The target is a GGDEF domain-containing protein from Morganellaceae.

Target sequence: MLLEDRFEQLKRHLNRNKSNQESTFNIVFIDLNNFKIINDTHGHAFGDKSRISFAKALHESIREEDTASRISGDEFVLLLEQQDHPLDVSLFFERLDKNVARQLKENNCPIKLEYSFGLATYPNDGESLKSLLHVADNRMYDMKKQPKQ

Starting nanobody, numbered sequentially along the chain: QVQLQESGGGLVQPGGSLRLSCAASGRTGRTYDTGWFRQAPGKGREFVASIFELLGSTDYTDSVKGRFTISRDNAKNTMYLQMNNLKPEDTATYYCARATRIIDETRPENYDHWGQGTQVTVSS

Predicted starting complex, target first:
Amino acid sequence: MLLEDRFEQLKRHLNRNKSNQESTFNIVFIDLNNFKIINDTHGHAFGDKSRISFAKALHESIREEDTASRISGDEFVLLLEQQDHPLDVSLFFERLDKNVARQLKENNCPIKLEYSFGLATYPNDGESLKSLLHVADNRMYDMKKQPKQ
Amino acid sequence: QVQLQESGGGLVQPGGSLRLSCAASGRTGRTYDTGWFRQAPGKGREFVASIFELLGSTDYTDSVKGRFTISRDNAKNTMYLQMNNLKPEDTATYYCARATRIIDETRPENYDHWGQGTQVTVSS
């Protein structure tokens, strides 16, 4: 099922359920940092194992009602339901970080695999999938653009 | 990094058709938005059409809707603009462009990479 179809299904579900607790959901755009360097340093087979480990960690970290879609080799989009509080978002990423570390260890990939993310909230940050992805991408990019280090 | 090369321009009579190609070569990074722009003499670059690569969705400026079709061949890393029922006002230099970020696709300043352009002339 295409990401766009899942997004529209979720919009319809939330609109039908007119509850204040269920009127929002989050789009998360995730990009694996420095993945070309990993491939160049350790080879493509190692890079593939690292991506598989991350994908497994993502799936372990989301709930049944959530959606994770892989967009390319190192890019992911999540649809996360019922995350109305900042603490819920931070708990998700804490869980993801733990699961990534465990999956890398289990797959004999002893590296620190880092990622960047941006989050946008339907409908406050936009009502179309592209506009929400635009906001999420900007927030992810702003997170990467740090003062000269 | 990426290099873009347009081709397929030329002289055509009103009502005719052309297909423009935009071939990408070199280091191809992530591309989220790909578009066609055109520039007539004495004017700025005007948005024509785009593909939002993540979703495959397309957008067109009003004056070309129903006449122009943007498409992509992933195997050849090439984008196309099929231009049908061409009019004299379509005369311009056509440029393809790519963005490595998710952008407002109608604004030329948001694109990171540009081709060199191909001339389309529609006259009798």
């Amino acid at each position: 099922m295409l990401l766009e179809d899942r997004f529209e299904q979720l919009k319809r579900h939330l609109n039908r359920n007119k509850s204040n607790q269920e009127s929002t959901f989050n789009i998360v755009f995730i990009d694996l940092n420095n993945f070309k360097i990993i491939n160049d340093t350790h080879g493509h087979a190692f890079g593939d194992k690292s991506r598989i480990s991350f994908a497994k960690a993502l799936h372990e970290s989301i709930r049944e009602e959530d959606t994770a879609s892989r967009i390319s080799g190192d890019e992911f989009v999540l649809l996360l339901e019922q995350q109305d509080h900042p603490l819920d978002v931070s708990l998700f990423f804490e869980r993801l970080d733990k699961n990534v570390a465990r999956q890398l260890k289990e797959n004999n990939c002893p590296i620190k695999l880092e990622y960047s993310f941006g989050l946008a909230t339907y409908p406050n940050d936009g009502e179309s999938l592209k506009s929400l992805l635009h906001v999420a991408d900007n927030r992810m990019y702003d997170m990467k653009k740090q003062p000269k280090q | 990094q990426v290099q873009l090369q347009e081709s397929g321009g030329g002289l055509v009579q009103p009502g005719g058709s052309l297909r423009l190609s935009c071939a990408a070569s070199g280091r191809t990074g992530r591309t989220y938005d790909t578009g066609w722009f055109r520039q007539a003499p004495g004017k700025g670059r005007e948005f024509v059409a785009s593909i939002f690569e993540l979703l495959g969705s397309t957008d067109y400026t009003d004056s070309v809707k129903g006449r122009f079709t943007i498409s992509r061949d992933n195997a050849k890393n090439t984008m196309y603009l099929q231009m049908n029922n061409l009019k004299p006002e379509d005369t311009a230099t056509y440029y393809c462009a790519r963005a490595t970020r998710i952008i407002d696709e109608t604004r030329p300043e948001n694109y990171d990479h540009w081709g060199q352009g191909t001339q389309v002339t529609v006259s009798s």

Every structure and effect described here is a computed prediction, and none rests on a binding measurement.

The first design carries R30Y in CDR1 and underperforms the starting nanobody by a wide margin in silico. The binder's R30 forms a salt bridge with E75 on a target strand. Tyrosine can donate a hydrogen bond but has no positive charge to pair with that carboxylate, which probably explains the loss. The variant cannot be placed reliably on the target, and the starting nanobody remains the incumbent.

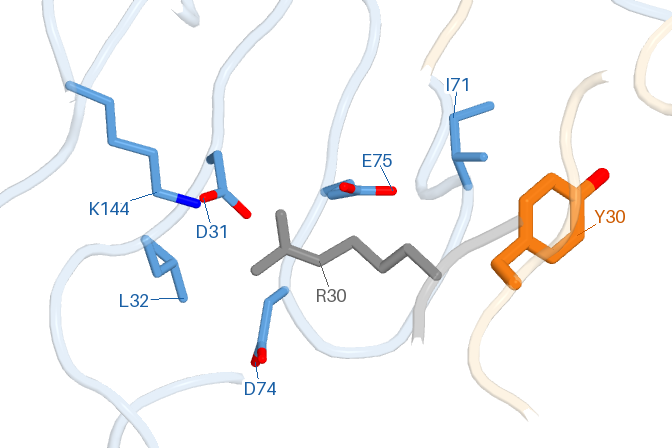
R30Y is shown near target D31, D74, E75 and K144, with the old side chain gray, the new one orange and target residues blue. Only one of the repeated predictions is pictured each time, with dashes for its possible hydrogen bonds; the discussion ignores those that don't recur across predictions.

I102V/I103V, in CDR3, underperforms the incumbent. The binder's I102 packs against target F29, L133, H134 and D137, and its backbone hydrogen bonds to H134 and D137. Neighboring I103 only grazes target K130 and H134. Valine is one carbon shorter and may leave the space around position 102 underfilled, but the mutations come together and the new binding mode is uncertain.

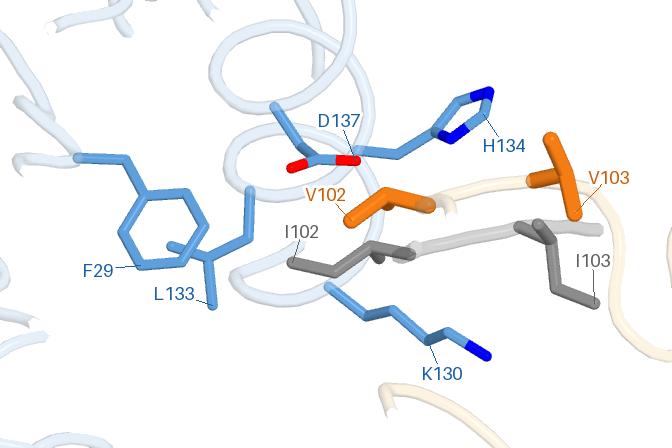
I102V/I103V is laid onto the earlier pose, with target F29, K130, L133, H134 and D137.

With Y32W/I103Y, the nanobody again underperforms in silico. Its Y32, in CDR1, rests against target F29 and E75 and hydrogen bonds to E75. Tryptophan is bulkier and lacks the hydroxyl, so it may fit this spot poorly. The other mutation puts a ring at the lightly engaged position 103. No dependable pose emerges to show which matters more.

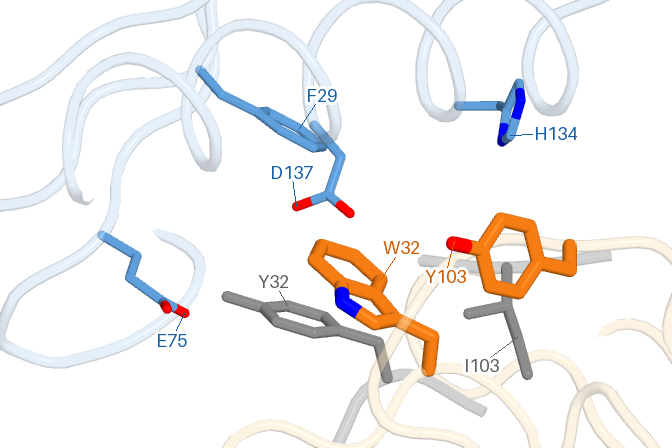
Y32W/I103Y is shown with target F29, E75, H134 and D137.

R30K/R101Y underperforms the incumbent heavily. In CDR3, the binder's R101 lies along a target helix, forming a salt bridge with D137, hydrogen bonding to N138 and packing against Y141. Tyrosine gives up the charge needed for that bridge, while lysine at binder position 30 keeps its charge but offers target E75 fewer hydrogen bond donors. Either could be costly, and the variant's placement is unresolved.

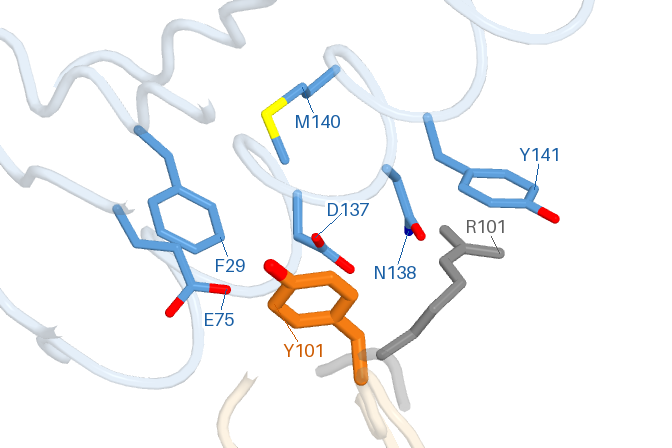
R101Y is laid onto the earlier pose, with target D137, N138 and Y141 among the residues drawn.

The next design, L54M/R101K, underperforms as well. The binder's L54, in CDR2, sits against the hydrophobic target residues I71 and L133, and methionine replaces its branched shape with a more flexible chain. Lysine at position 101 preserves the charge but loses the flat guanidinium group, which suits simultaneous hydrogen bonding and packing against a ring. Shape may therefore matter at either site, although the model offers no trustworthy pose to check this.

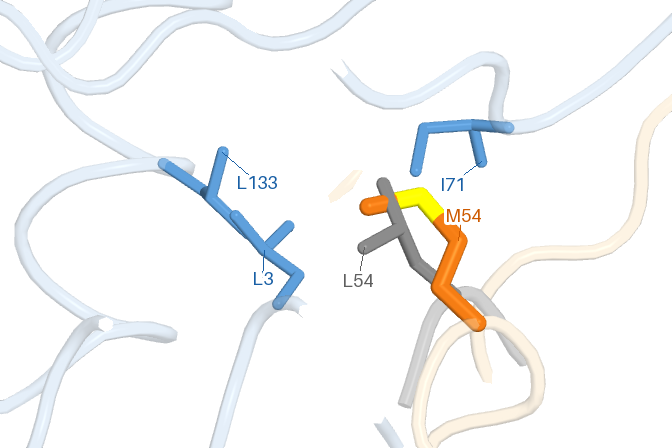
L54M is shown with target L3, I71 and L133.

D33Y, a single mutation in CDR1, underperforms sharply in silico. The binder's D33 forms a salt bridge with K130 on a target helix. Tyrosine removes the negative charge and adds a large ring, and the variant has no well-defined position on the target. The likely lesson is that this lysine needs an acidic partner.

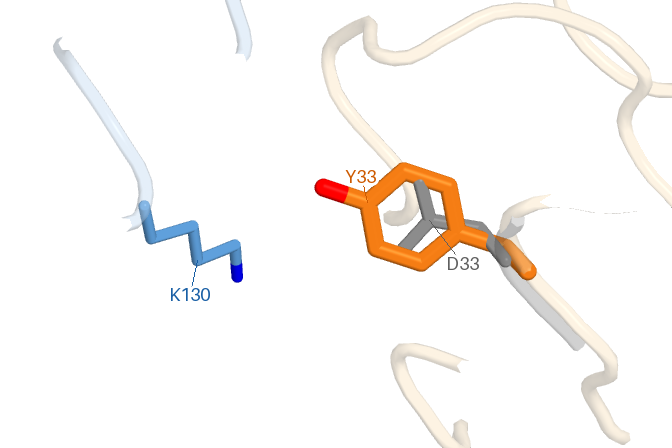
D33Y is shown with target K130.

Y32K/L55V outperforms the incumbent in silico. The binder's K32 still packs against target F29, and it forms a salt bridge with E75 where tyrosine made a hydrogen bond. Lysine suits such a site because its hydrocarbon stem can lie on a ring while its tip reaches an acid. In CDR2, V55 keeps the contact that leucine had with target E4 but loses the one with L129. Elsewhere, the binder's R101 gains packing against target D137. The new charge pair is a plausible source of the gain, though neither mutation is tested alone. Both are carried forward in the new incumbent.

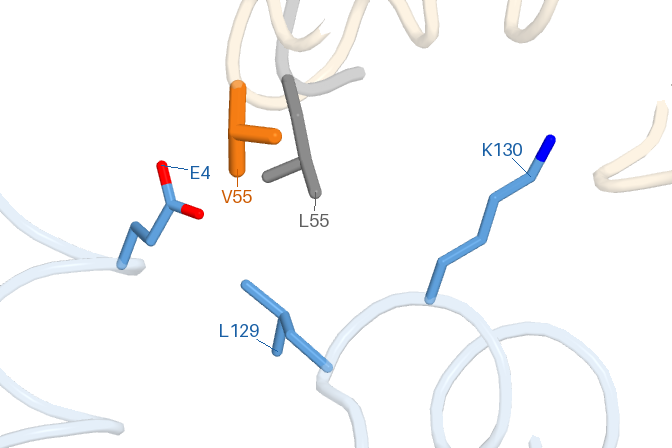
L55V is shown with target E4, L129 and K130.

Built on that design, R30K/I102L underperforms by a large margin. In the incumbent, the binder's R30 bridges to the target's acidic cluster of D31, D74 and E75, despite the like charge of target K144 nearby. Lysine may be less able to span this cluster. Leucine at position 102 moves the branch point of a side chain nestled among target F29, K130, L133, H134 and D137. The prediction settles on no clear arrangement, and this design cannot separate the two effects.

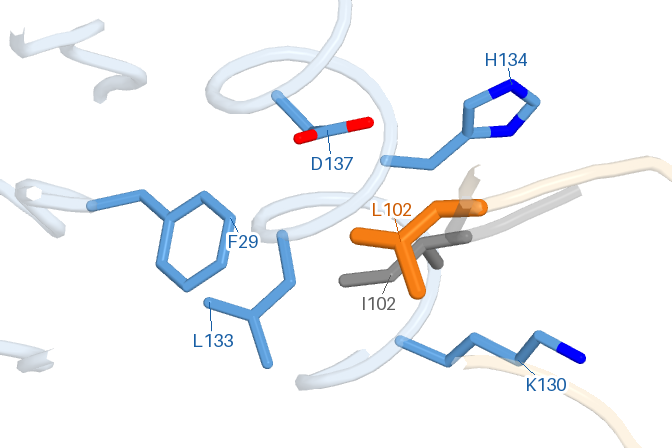
I102L is shown with target F29, K130, L133, H134 and D137.

For F52Y/I103E, the result is a design that greatly underperforms the incumbent. The binder's F52, in CDR2, packs against target K130 and L133, and an added hydroxyl could crowd that contact or be buried without a partner. The binder's I103 here hydrogen bonds to target K130 through the backbone, which does not call for a charged side chain. Glutamate might seem a good match for the lysine, but the pair yields no credible pose, and the cause stays open.

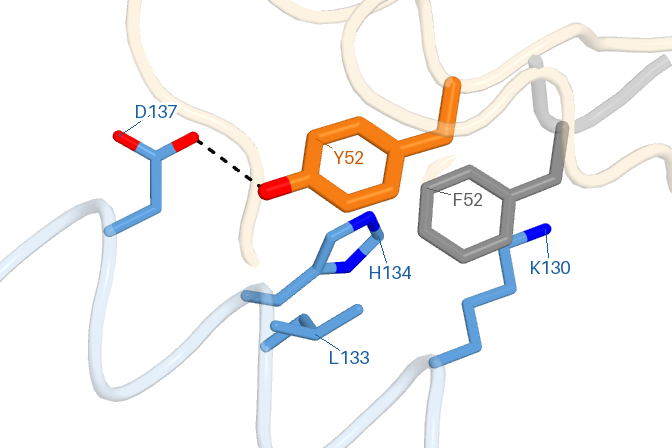
F52Y is shown with target K130, L133, H134 and D137.

I102L on its own underperforms severely in silico. This isolates one mutation of the earlier R30K/I102L design and shows that it suffices for a large loss. Leucine matches isoleucine in size and is similarly hydrophobic, so the packing against target F29, L133 and H134 probably depends on exact shape. Branching next to the backbone may also help hold the loop for its hydrogen bond to target H134. Both ideas are inferences, since the variant does not dock convincingly.

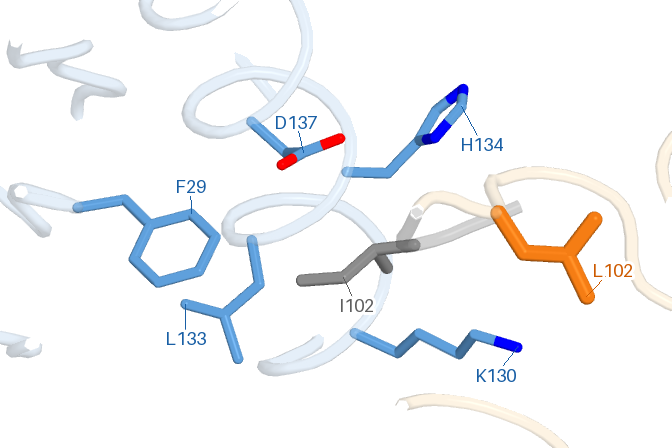
I102L is laid onto the earlier pose, with target F29, K130, L133, H134 and D137.

D33E outperforms the incumbent and takes its place. The salt bridge to target K130 persists, now from a side chain one methylene longer. Extra reach may allow a more comfortable geometry, and together with D33Y this suggests that the position needs its charge but has some freedom in length. The contacts alone do not explain the gain: the binder's R101 loses its packing against target D137, and I103 loses its backbone hydrogen bond to target K130. The incumbent now carries Y32K/D33E/L55V.

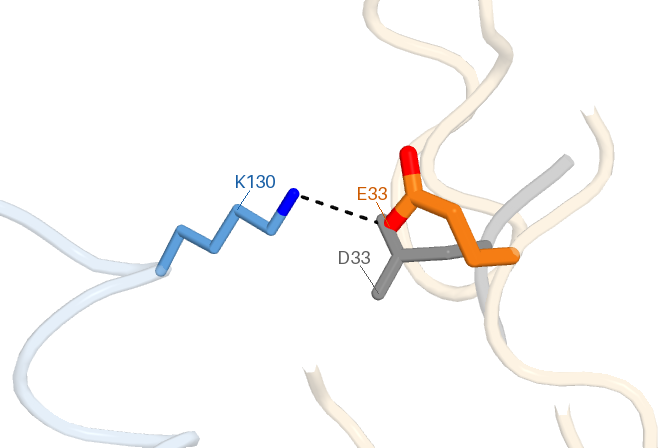
D33E is shown with target K130.

R30E/I102L underperforms this incumbent by a wide margin. Glutamate at binder position 30 would face target D31, D74 and E75 with a like charge, turning attraction into expected repulsion. However, I102L already causes a large loss alone, so the cost of the charge reversal cannot be read from this design. Its binding mode remains undetermined.

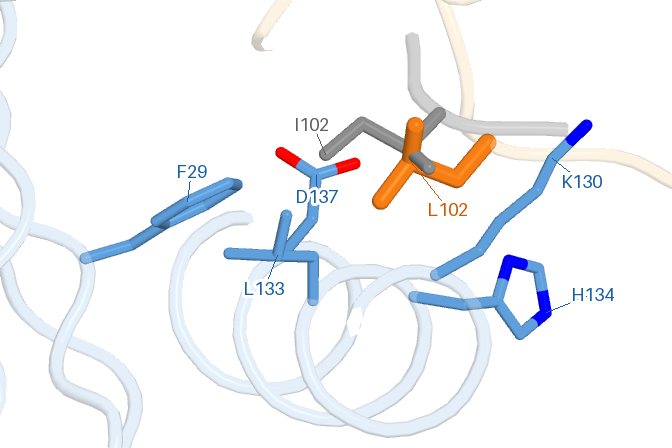
I102L is shown with target F29, K130, L133, H134 and D137.

R27A, in CDR1, performs on a par with the incumbent in silico. The binder's R27 lies close to target K36, another positive charge, while alanine makes no lasting contact with the target. Removing a repulsion might be expected to help, but these flexible side chains can probably avoid each other at little cost. The mutation is not kept.

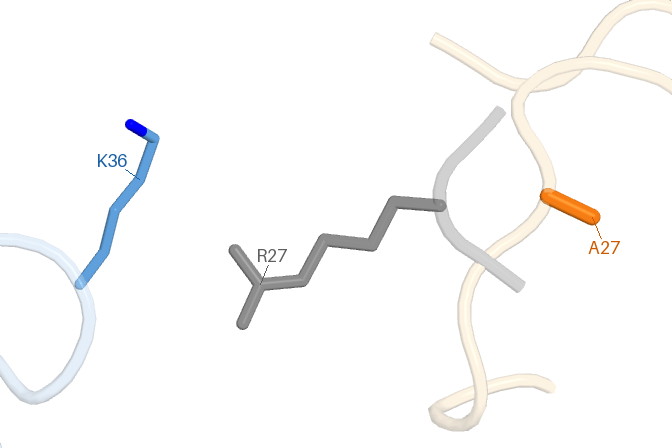
R27A is shown with target K36.

L54G/E105D underperforms the incumbent. The binder's L54 packs against target I71, whereas glycine only brushes it and may also loosen CDR2. In CDR3, shortening E105 to aspartate removes its salt bridge with target K130 and leaves it without a stable partner. The binder's D104 gains packing against target H134, but the design loses overall, and either mutation could be responsible.

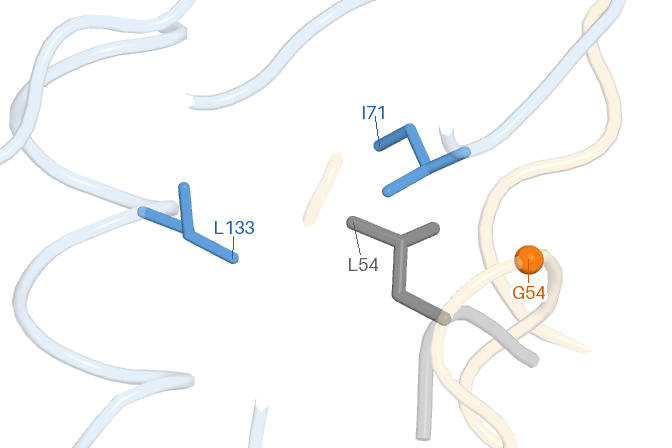
L54G is shown with target I71 and L133.

I103Y/E105D outperforms the incumbent in silico, and both mutations are kept. The binder's Y103 touches target K130 and H134 only lightly, as isoleucine did, and D105 again gives up the salt bridge to K130. The gains appear in neighboring binder residues: R101 packs against target D137 once more, and D104 against H134. A small adjustment of CDR3 may be responsible, though neither mutation can be credited alone. Each also appears in an underperforming design, which casts suspicion on their partners there, Y32W and L54G.

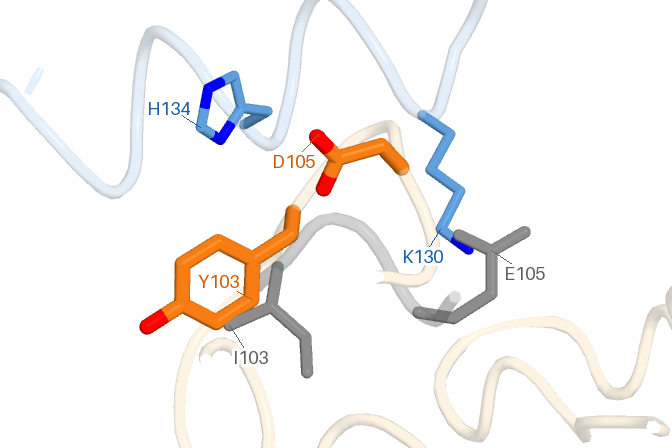
I103Y/E105D is shown with target K130 and H134.

The best design overall is Y32K/D33E/L55V/I103Y/E105D. It far outperforms the starting nanobody in silico, and its interface is predicted with moderate confidence.

Final sequence: QVQLQESGGGLVQPGGSLRLSCAASGRTGRTKETGWFRQAPGKGREFVASIFELVGSTDYTDSVKGRFTISRDNAKNTMYLQMNNLKPEDTATYYCARATRIYDDTRPENYDHWGQGTQVTVSS

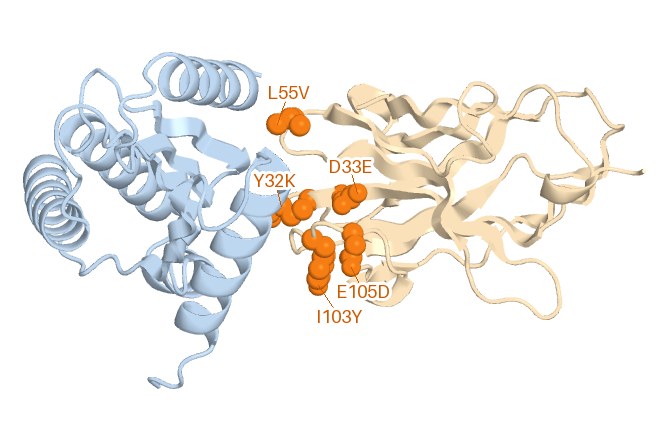
The final complex is shown with the target pale blue, the binder pale orange and the side chains that differ from the start as orange spheres.

For this target, the predictions favor matched charges around a closely fitted hydrophobic center. On the binder, arginine at 30 and lysine at 32 serve the target's acidic patch of D31, D74 and E75. An acid at 33, preferably glutamate, pairs with target K130, and arginine at 101 engages target D137, N138 and Y141. Isoleucine at 102 fits against target F29, L133 and H134, supported by the binder's F52 and L54 on target L133 and I71, although the evidence for positions 52, 54 and 101 comes only from paired mutations.

Binder positions 27, 55, 103 and 105 appear more tolerant, and the salt bridge from 105 is dispensable in the best design. The predictions argue against replacing the charges at 30 or 33 with tyrosine, stripping the side chain from 54, or reshaping I102, where even leucine is predicted to be costly.